A lone lysine stood out in the binding site, facing a pair of acidic side chains on the starting nanobody. The target was a secretion system C-terminal sorting domain-containing protein from a Zixibacteria bacterium. All structures and outcomes here were computed, not measured.

Target: MKVANTSRPATEVIAERNGIIPSQFGLADAHPNPFNAQTNITFGMPTAGNVNLDIFNLMGQKVATLVNGNMEAGQHTVTWDAANFSSGIYFYKLTAGENTVTKRMALLK

Starting nanobody, numbered sequentially: QVQLVESGGGLVQAGGSLRLSCAASGRTFSIVAMGWFRQAPGKEREFVAAIEWFDGSTYYADSVKGRFTISRDNAKNTVYLQMNSLKPEDTAVYYCAASRTIIDPRDESEYNYWGQGTQVTVSS

This is the structural model for those sequences.
């Protein structure tokens, strides 16, 4: 298994890949949600390609990048450690080629 | 590059049921969501239901919650709308739609591909 080359934000991303290859590109609801410190975000890559997974606050400001780079086909799970972020609503946005999926999650400390 | 074909419309008495189908063909791997919209005579087109392809998350208009169920068959690239407990106010042309993006699956402006529509008429 090859680790994809990703851009690193100030908070290091821990990415987990499993062997399930989804038929469609997609982004699952974060679990837990709401969350108090950490949450897991799972996305599907039907084929290998360049992908971004970014976190935004309610102001539309990017506050973290969890994935930026080429990812193998498969289902991937990353953890966002939000211990140093304020309680509130955050958006996570997955972008790959022409596809974009945005979802929201709630940090309740 | 995606073609959508609806079927299953028709005339039904109030309280009855219909199942709509929408088959997608072409570059279907790029679709991330599919949904149903409807337009009654003299009214604006309105959201009915949507489903996300990856995890099957569903969304419904308040007016159809509990009566309509959206589902999918990924192997056939097809979505279904099971419509139960139909009312005369459900009479409309029903359109299937598909999107490469999701920000708000209720927003028709996010949908890239549209079918030609199928008529549903509910008589009292």
């Amino acid at each position: 298994m090859k680790v994809a080359n990703t851009s690193r934000p100030a908070t290091e991303v821990i990415a987990e890949r499993n062997g399930i290859i989804p038929s469609q590109f997609g982004l699952a609801d974060a679990h837990p949600n709401p969350f108090n410190a950490q949450t897991n975000i799972t996305f599907g890559m039907p084929t290998a390609g360049n992908v971004n997974l970014d976190i935004f606050n309610l102001m539309g400001q990017k506050v973290a990048t969890l994935v930026n780079g080429n990812m193998e086909a498969g289902q991937h799970t990353v953890t966002w450690d939000a211990a140093n972020f304020s309680s509130g609503i955050y958006f996570y946005k997955l972008t790959a080629g022409e596809n974009t999926v945005t979802k929201r999650m709630a940090l309740l400390k | 590059q995606v073609q959508l074909v609806e079927s299953g419309g028709g005339l039904v008495q109030a309280g009855g049921s219909l199942r709509l189908s929408c088959a997608a063909s072409g570059r279907t791997f790029s679709i991330v969501a599919m949904g149903w919209f409807r337009q009654a005579p003299g009214k604006e087109r309105e959201f009915v239901a949507a489903i996300e392809w990856f995890d099957g998350s569903t969304y419904y208009a308040d007016s159809v919650k509990g009566r309509f169920t959206i589902s999918r068959d990924n192997a056939k690239n097809t979505v279904y709308l099971q419509m139960n407990s139909l009312k005369p106010e459900d009479t409309a042309v029903y359109y299937c739609a598909a999107s490469r993006t999701i920000i708000d699956p209720r927003d028709e402006s996010e949908y890239n591909y549209w079918g030609q529509g199928t008529q549903v008429t509910v008589s009292s």

## Design 1

The starting nanobody, the initial working design, received I31T, W53Y and D55W. I31 had grazed target Q24, W53 had rested against it, and D55 had paired with target K103 near the like-charged D29. Predicted binding worsened. No reliable pose emerged to explain why.

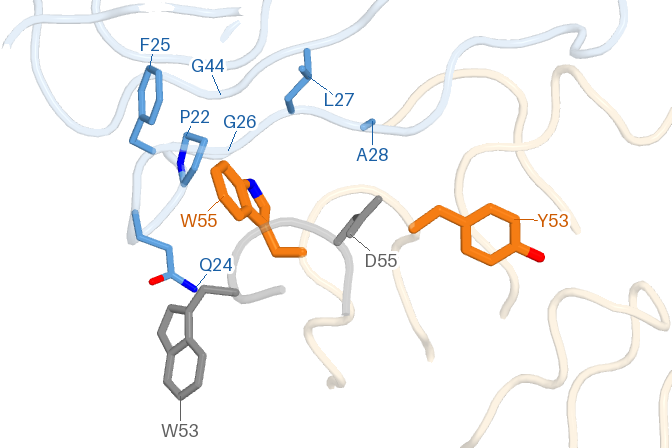
D55W and W53Y (old side chains gray, new orange) near target Q24, L27 and A28 (blue). Each close-up shows one of several predicted models, with close polar atoms joined by dashes; a bond that most other predictions lack is treated as absent in the text.

## Design 2

F29W and I31V altered residues that brushed target Q24, while E52D shortened a salt-bridge partner of target K103. The model rated this a poorer binder. Its placement was uncertain, but aspartate may have fallen short of the lysine.

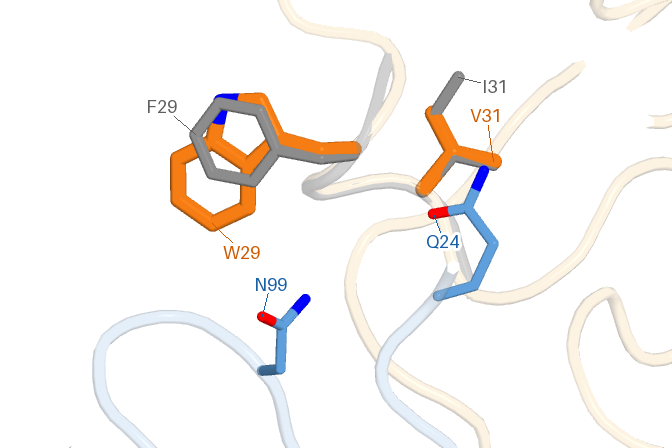
F29W and I31V, overlaid on the earlier pose, near target Q24 and N99.

## Design 3

T101R and I102A changed CDR3, where T101 touched target T100, and I102 lay against target V101 while making backbone hydrogen bonds to target T100 and T102. The prediction was reduced binding. No dependable pose resulted; alanine possibly left that backbone pairing poorly supported.

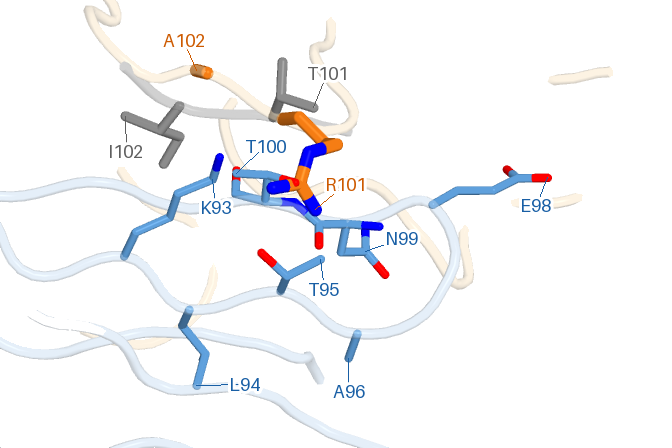
I102A and T101R, overlaid on the earlier pose, near target E98, N99 and T100.

## Design 4

S30I and I103F replaced a serine whose backbone hydrogen-bonded to target N99 and an isoleucine that skimmed target T102. Predicted binding improved, and this became the working design. I30 kept the backbone bond, while F103 settled against target F91 and T102. The aromatic packing plausibly helped, although neither mutation was tested alone.

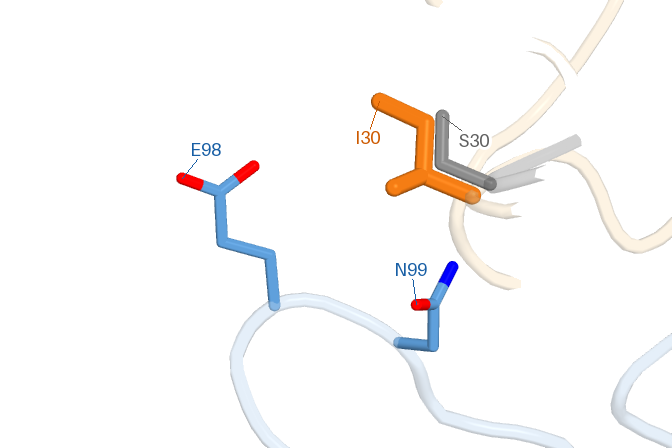
S30I beside target E98 and N99.

## Design 5

F54W enlarged a ring nestled among target P22, G26, L27, A28, F43 and G44, and T101Q replaced a neighbor of target T100. Against the working design, the pair was predicted to bind less well. W54 additionally reached target T42 and Q75, and Q101 still touched target T100, so the contacts did not explain the decline.

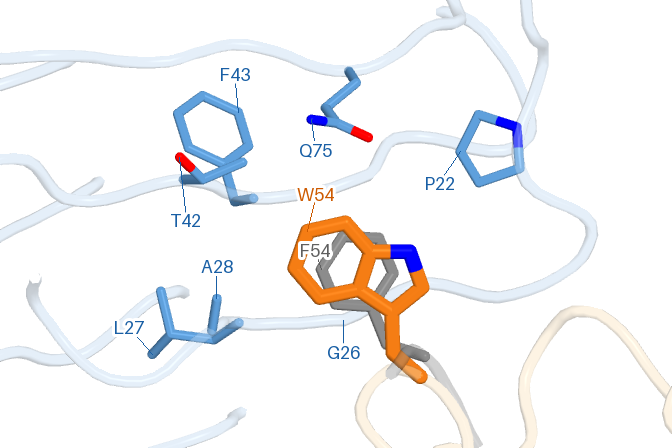
F54W among target P22, L27, T42, F43 and Q75.

## Design 6

F29L, F54K and T101H changed residues that respectively grazed target Q24, occupied the pocket around target F43, and touched target T100. Modelled binding worsened sharply. No credible pose remained, perhaps because burying lysine's charge in a largely nonpolar pocket is costly.

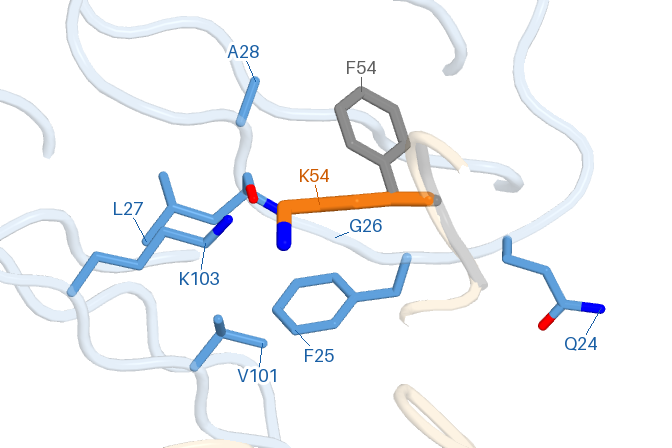
F54K, overlaid on the earlier pose, near target F25, L27 and A28.

## Design 7

I30M, E52L and F54Y involved the backbone bond to target N99, the salt bridge to target K103 and the pocket-filling ring. The prediction was much weaker binding. The pose was unresolved, but leucine could not pair with lysine, and tyrosine's hydroxyl may have suited the pocket poorly.

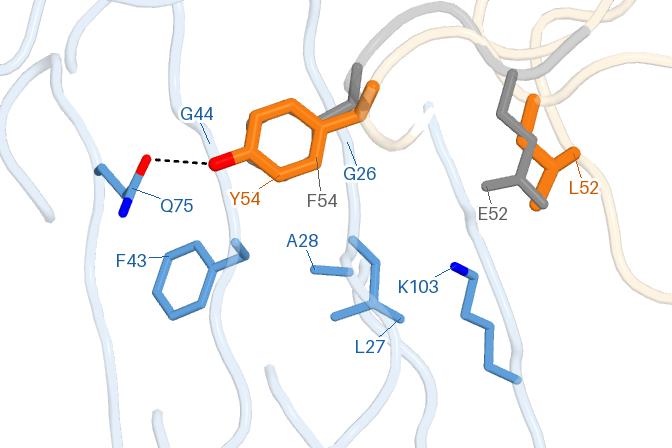
F54Y and E52L near target L27, F43 and K103.

## Design 8

I31Y, E52I and D55R came together. I31 had brushed target Q24 and N99, E52 had paired with target K103, and D55 had lightly touched target L27, A28, D29 and K103. A far poorer binder was predicted. No trustworthy pose emerged; a more positive CDR2 may have repelled the lysine.

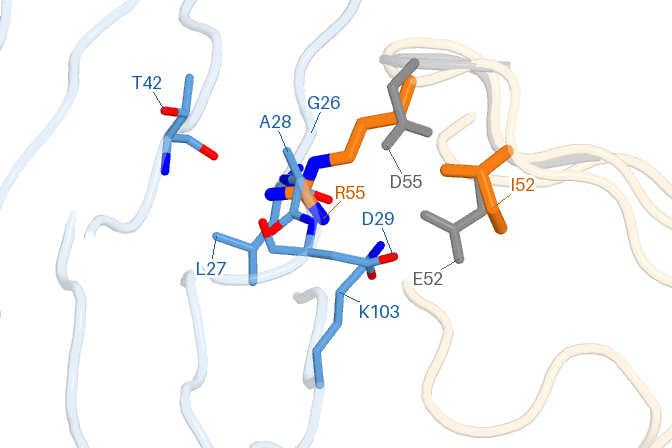
D55R and E52I, overlaid on the earlier pose, near target D29 and K103.

## Design 9

T28Q and D55Y altered faint contacts around target Q24 and A28, respectively, while I102M replaced the side chain on target V101. Computed binding fell steeply. Placement was uncertain, though flexible methionine may have braced the backbone pairing less well than branched isoleucine.

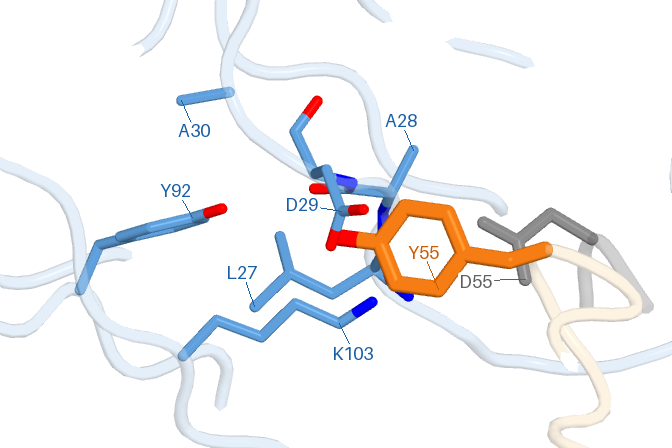
D55Y, overlaid on the earlier pose, near target A28, D29 and K103.

## Design 10

I31H changed a residue skimming target Q24 and N99, and E52Q neutralized the partner of target K103. The prediction was greatly reduced binding, without a reliable pose. Glutamine roughly preserves glutamate's shape, suggesting that charge mattered, although I31H could also have contributed.

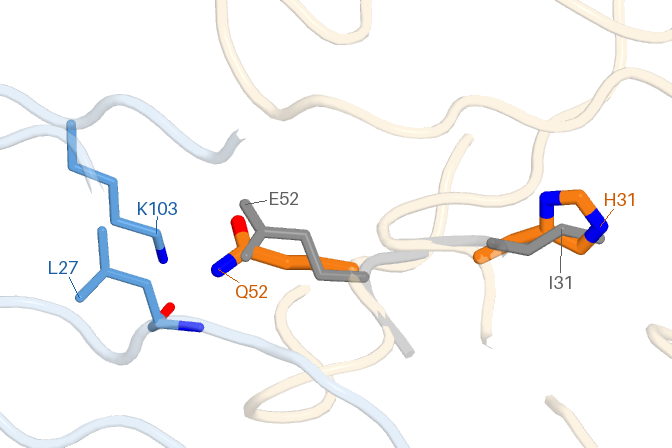
E52Q and I31H, overlaid on the earlier pose, with target L27 and K103.

## Design 11

E52T and I102Y replaced the side chains meeting target K103 and V101. This design was predicted to bind far worse than the working design. It could not be placed reliably; lost charge and added bulk were both plausible causes.

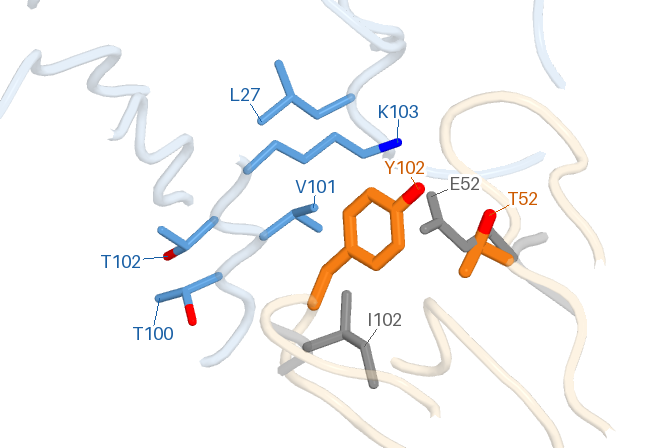
I102Y and E52T, overlaid on the earlier pose, near target V101 and K103.

## Design 12

I102L rebranched the side chain on target V101, and F103Y added a hydroxyl to the ring against target F91 and T102. Predicted binding deteriorated greatly. No convincing pose survived, suggesting that this CDR3 segment had little tolerance for altered shape or polarity.

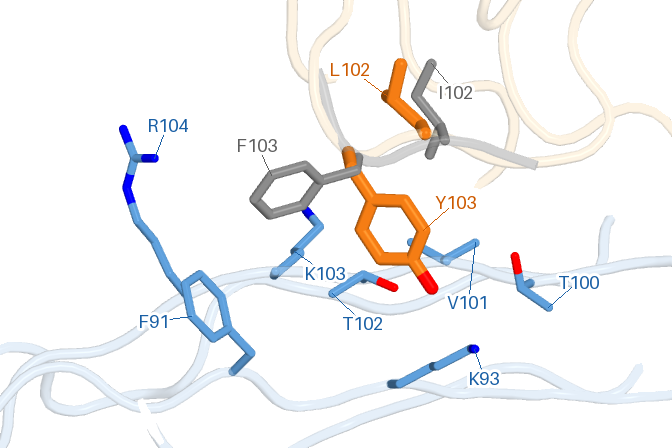
F103Y and I102L, overlaid on the earlier pose, near target F91, V101 and T102.

## Design 13

F29D and F103S removed rings that respectively brushed target Q24 and leaned on target F91 and T102. The model indicated much weaker binding. The pose was uncertain, but serine was probably too small and polar to cover target F91.

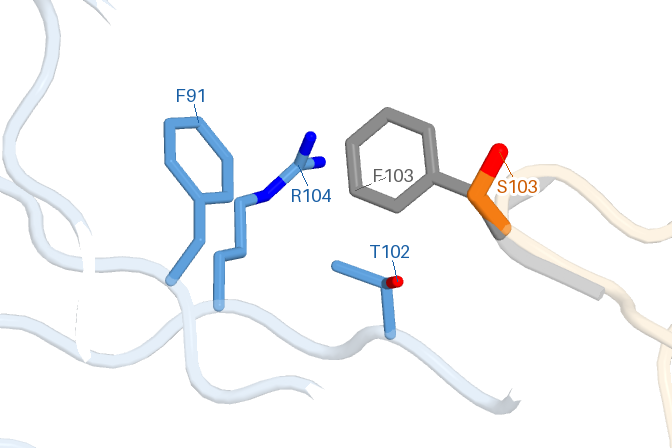
F103S, overlaid on the earlier pose, near target F91 and T102.

## Design 14

I30N, T101V and I102F changed residues lying along the target strand from N99 to T102. A much poorer binder was predicted. No dependable pose was found; phenylalanine may have crowded the paired backbones.

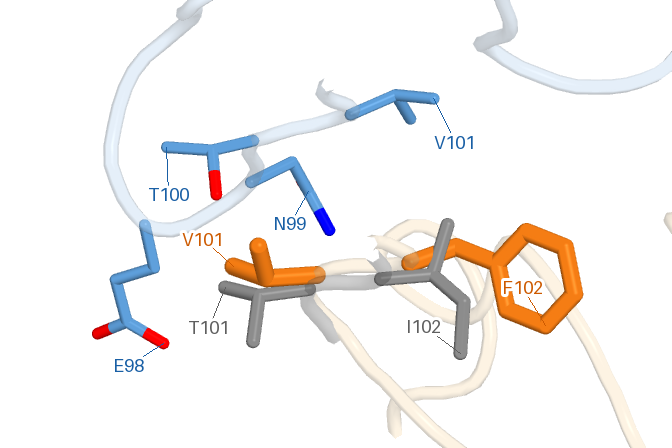
I102F and T101V, overlaid on the earlier pose, near target N99, T100 and V101.

## Design 15

F29R, W53M and D55S were combined. F29 had grazed target Q24, W53 had rested on it, and D55 had lightly touched target L27, A28, D29 and K103. Predicted binding improved greatly, making this the working design.

R29 skimmed target S23, Q24, F25, P46 and T47, M53 stayed against target Q24, and S55 settled onto target A28. Binder R100 also regained a salt bridge to target E98 seen in the starting complex. Removing a negative charge near target D29 may have eased repulsion, but no mutation was isolated.

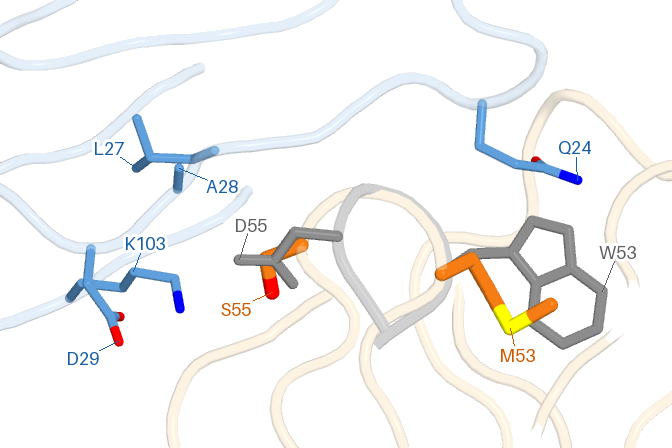
D55S and W53M near target Q24, A28, D29 and K103.

## Design 16

R29K and S57Q altered loose contacts, the former around target Q24 and T47, the latter with target D29 and K103. Predicted binding was essentially unchanged, and neither mutation was kept. K29 grazed target Q24, T47 and N99, while Q57 hydrogen-bonded to target K103, a bond that perhaps only replaced one with water.

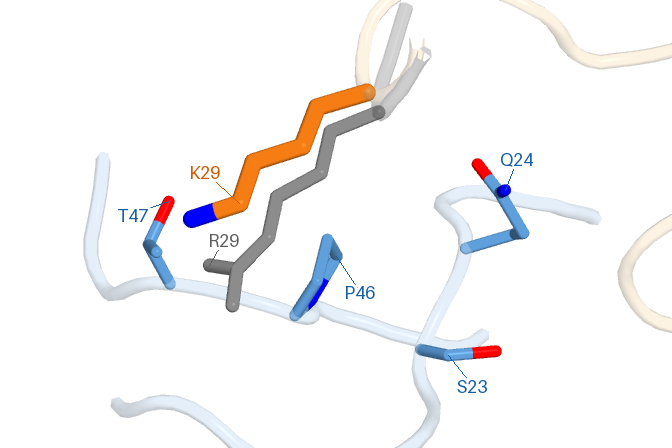
R29K near target S23, Q24, P46 and T47.

## Design 17

R27L replaced an arginine salt-bridged to target E98, and S57G a serine that brushed target D29 and K103. Against the working design, predicted binding was far poorer. Neither new residue held a steady contact, the pose shifted, and binder V32 lost its packing with target F25 and N99. The bridge may have anchored CDR1, although glycine could also have loosened CDR2.

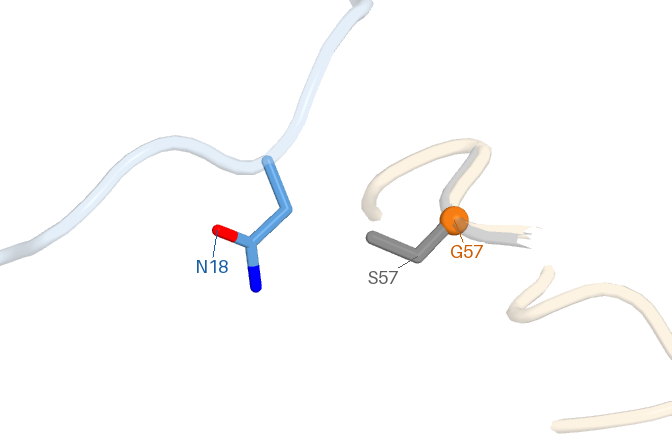
S57G, with the old binder overlaid on the new pose, near target N18.

## Design 18

R27Y and E52Q replaced the salt-bridge partners of target E98 and K103, while F103R replaced the ring on target F91 and T102. Computed binding worsened severely. No reliable pose remained, plausibly because charge pairing and aromatic packing were removed together.

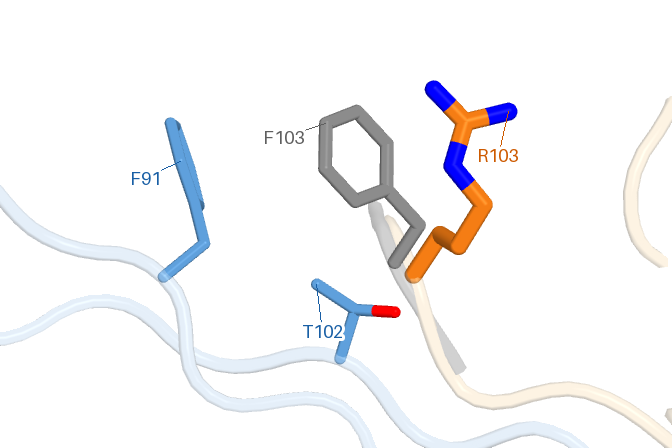
F103R, overlaid on the earlier pose, near target F91 and T102.

## What the predictions favored

Design 15 was the best predicted binder, far ahead of the start, with a confidently modelled interface. It carried F29R, S30I, W53M, D55S and I103F.

Final sequence: QVQLVESGGGLVQAGGSLRLSCAASGRTRIIVAMGWFRQAPGKEREFVAAIEMFSGSTYYADSVKGRFTISRDNAKNTVYLQMNSLKPEDTAVYYCAASRTIFDPRDESEYNYWGQGTQVTVSS

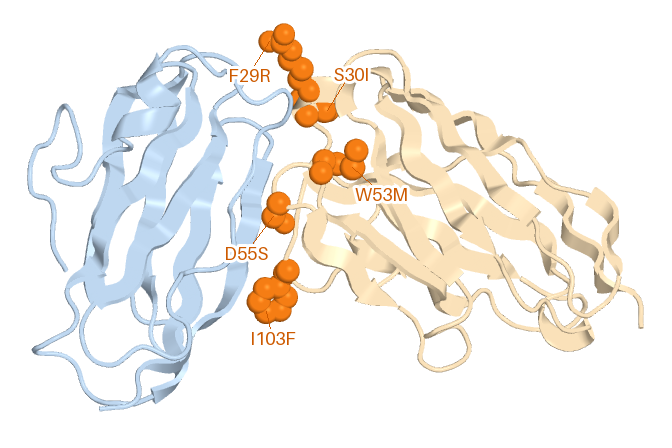
The final complex, with the target pale blue, the binder pale orange and mutated side chains as orange spheres.

The predictions favored a CDR3 paired backbone to backbone with target T100 and T102, with isoleucine at binder position 102 against target V101 and phenylalanine at 103 against target F91. They also favored phenylalanine at binder position 54 in the pocket around target F43, and complementary charges: binder E52 opposite target K103, and binder R27 and R100 opposite target E98. Binder V32 supplied further nonpolar packing, and small, neutral S55 appeared to suit the surface beside target A28 and D29.

Because mutations always came in groups, these preferences remained inferences. Within that limit, the predictions argued against bulky residues at binder position 55, against losing R27, and against replacing E52, F54, I102 or F103, even with close chemical relatives.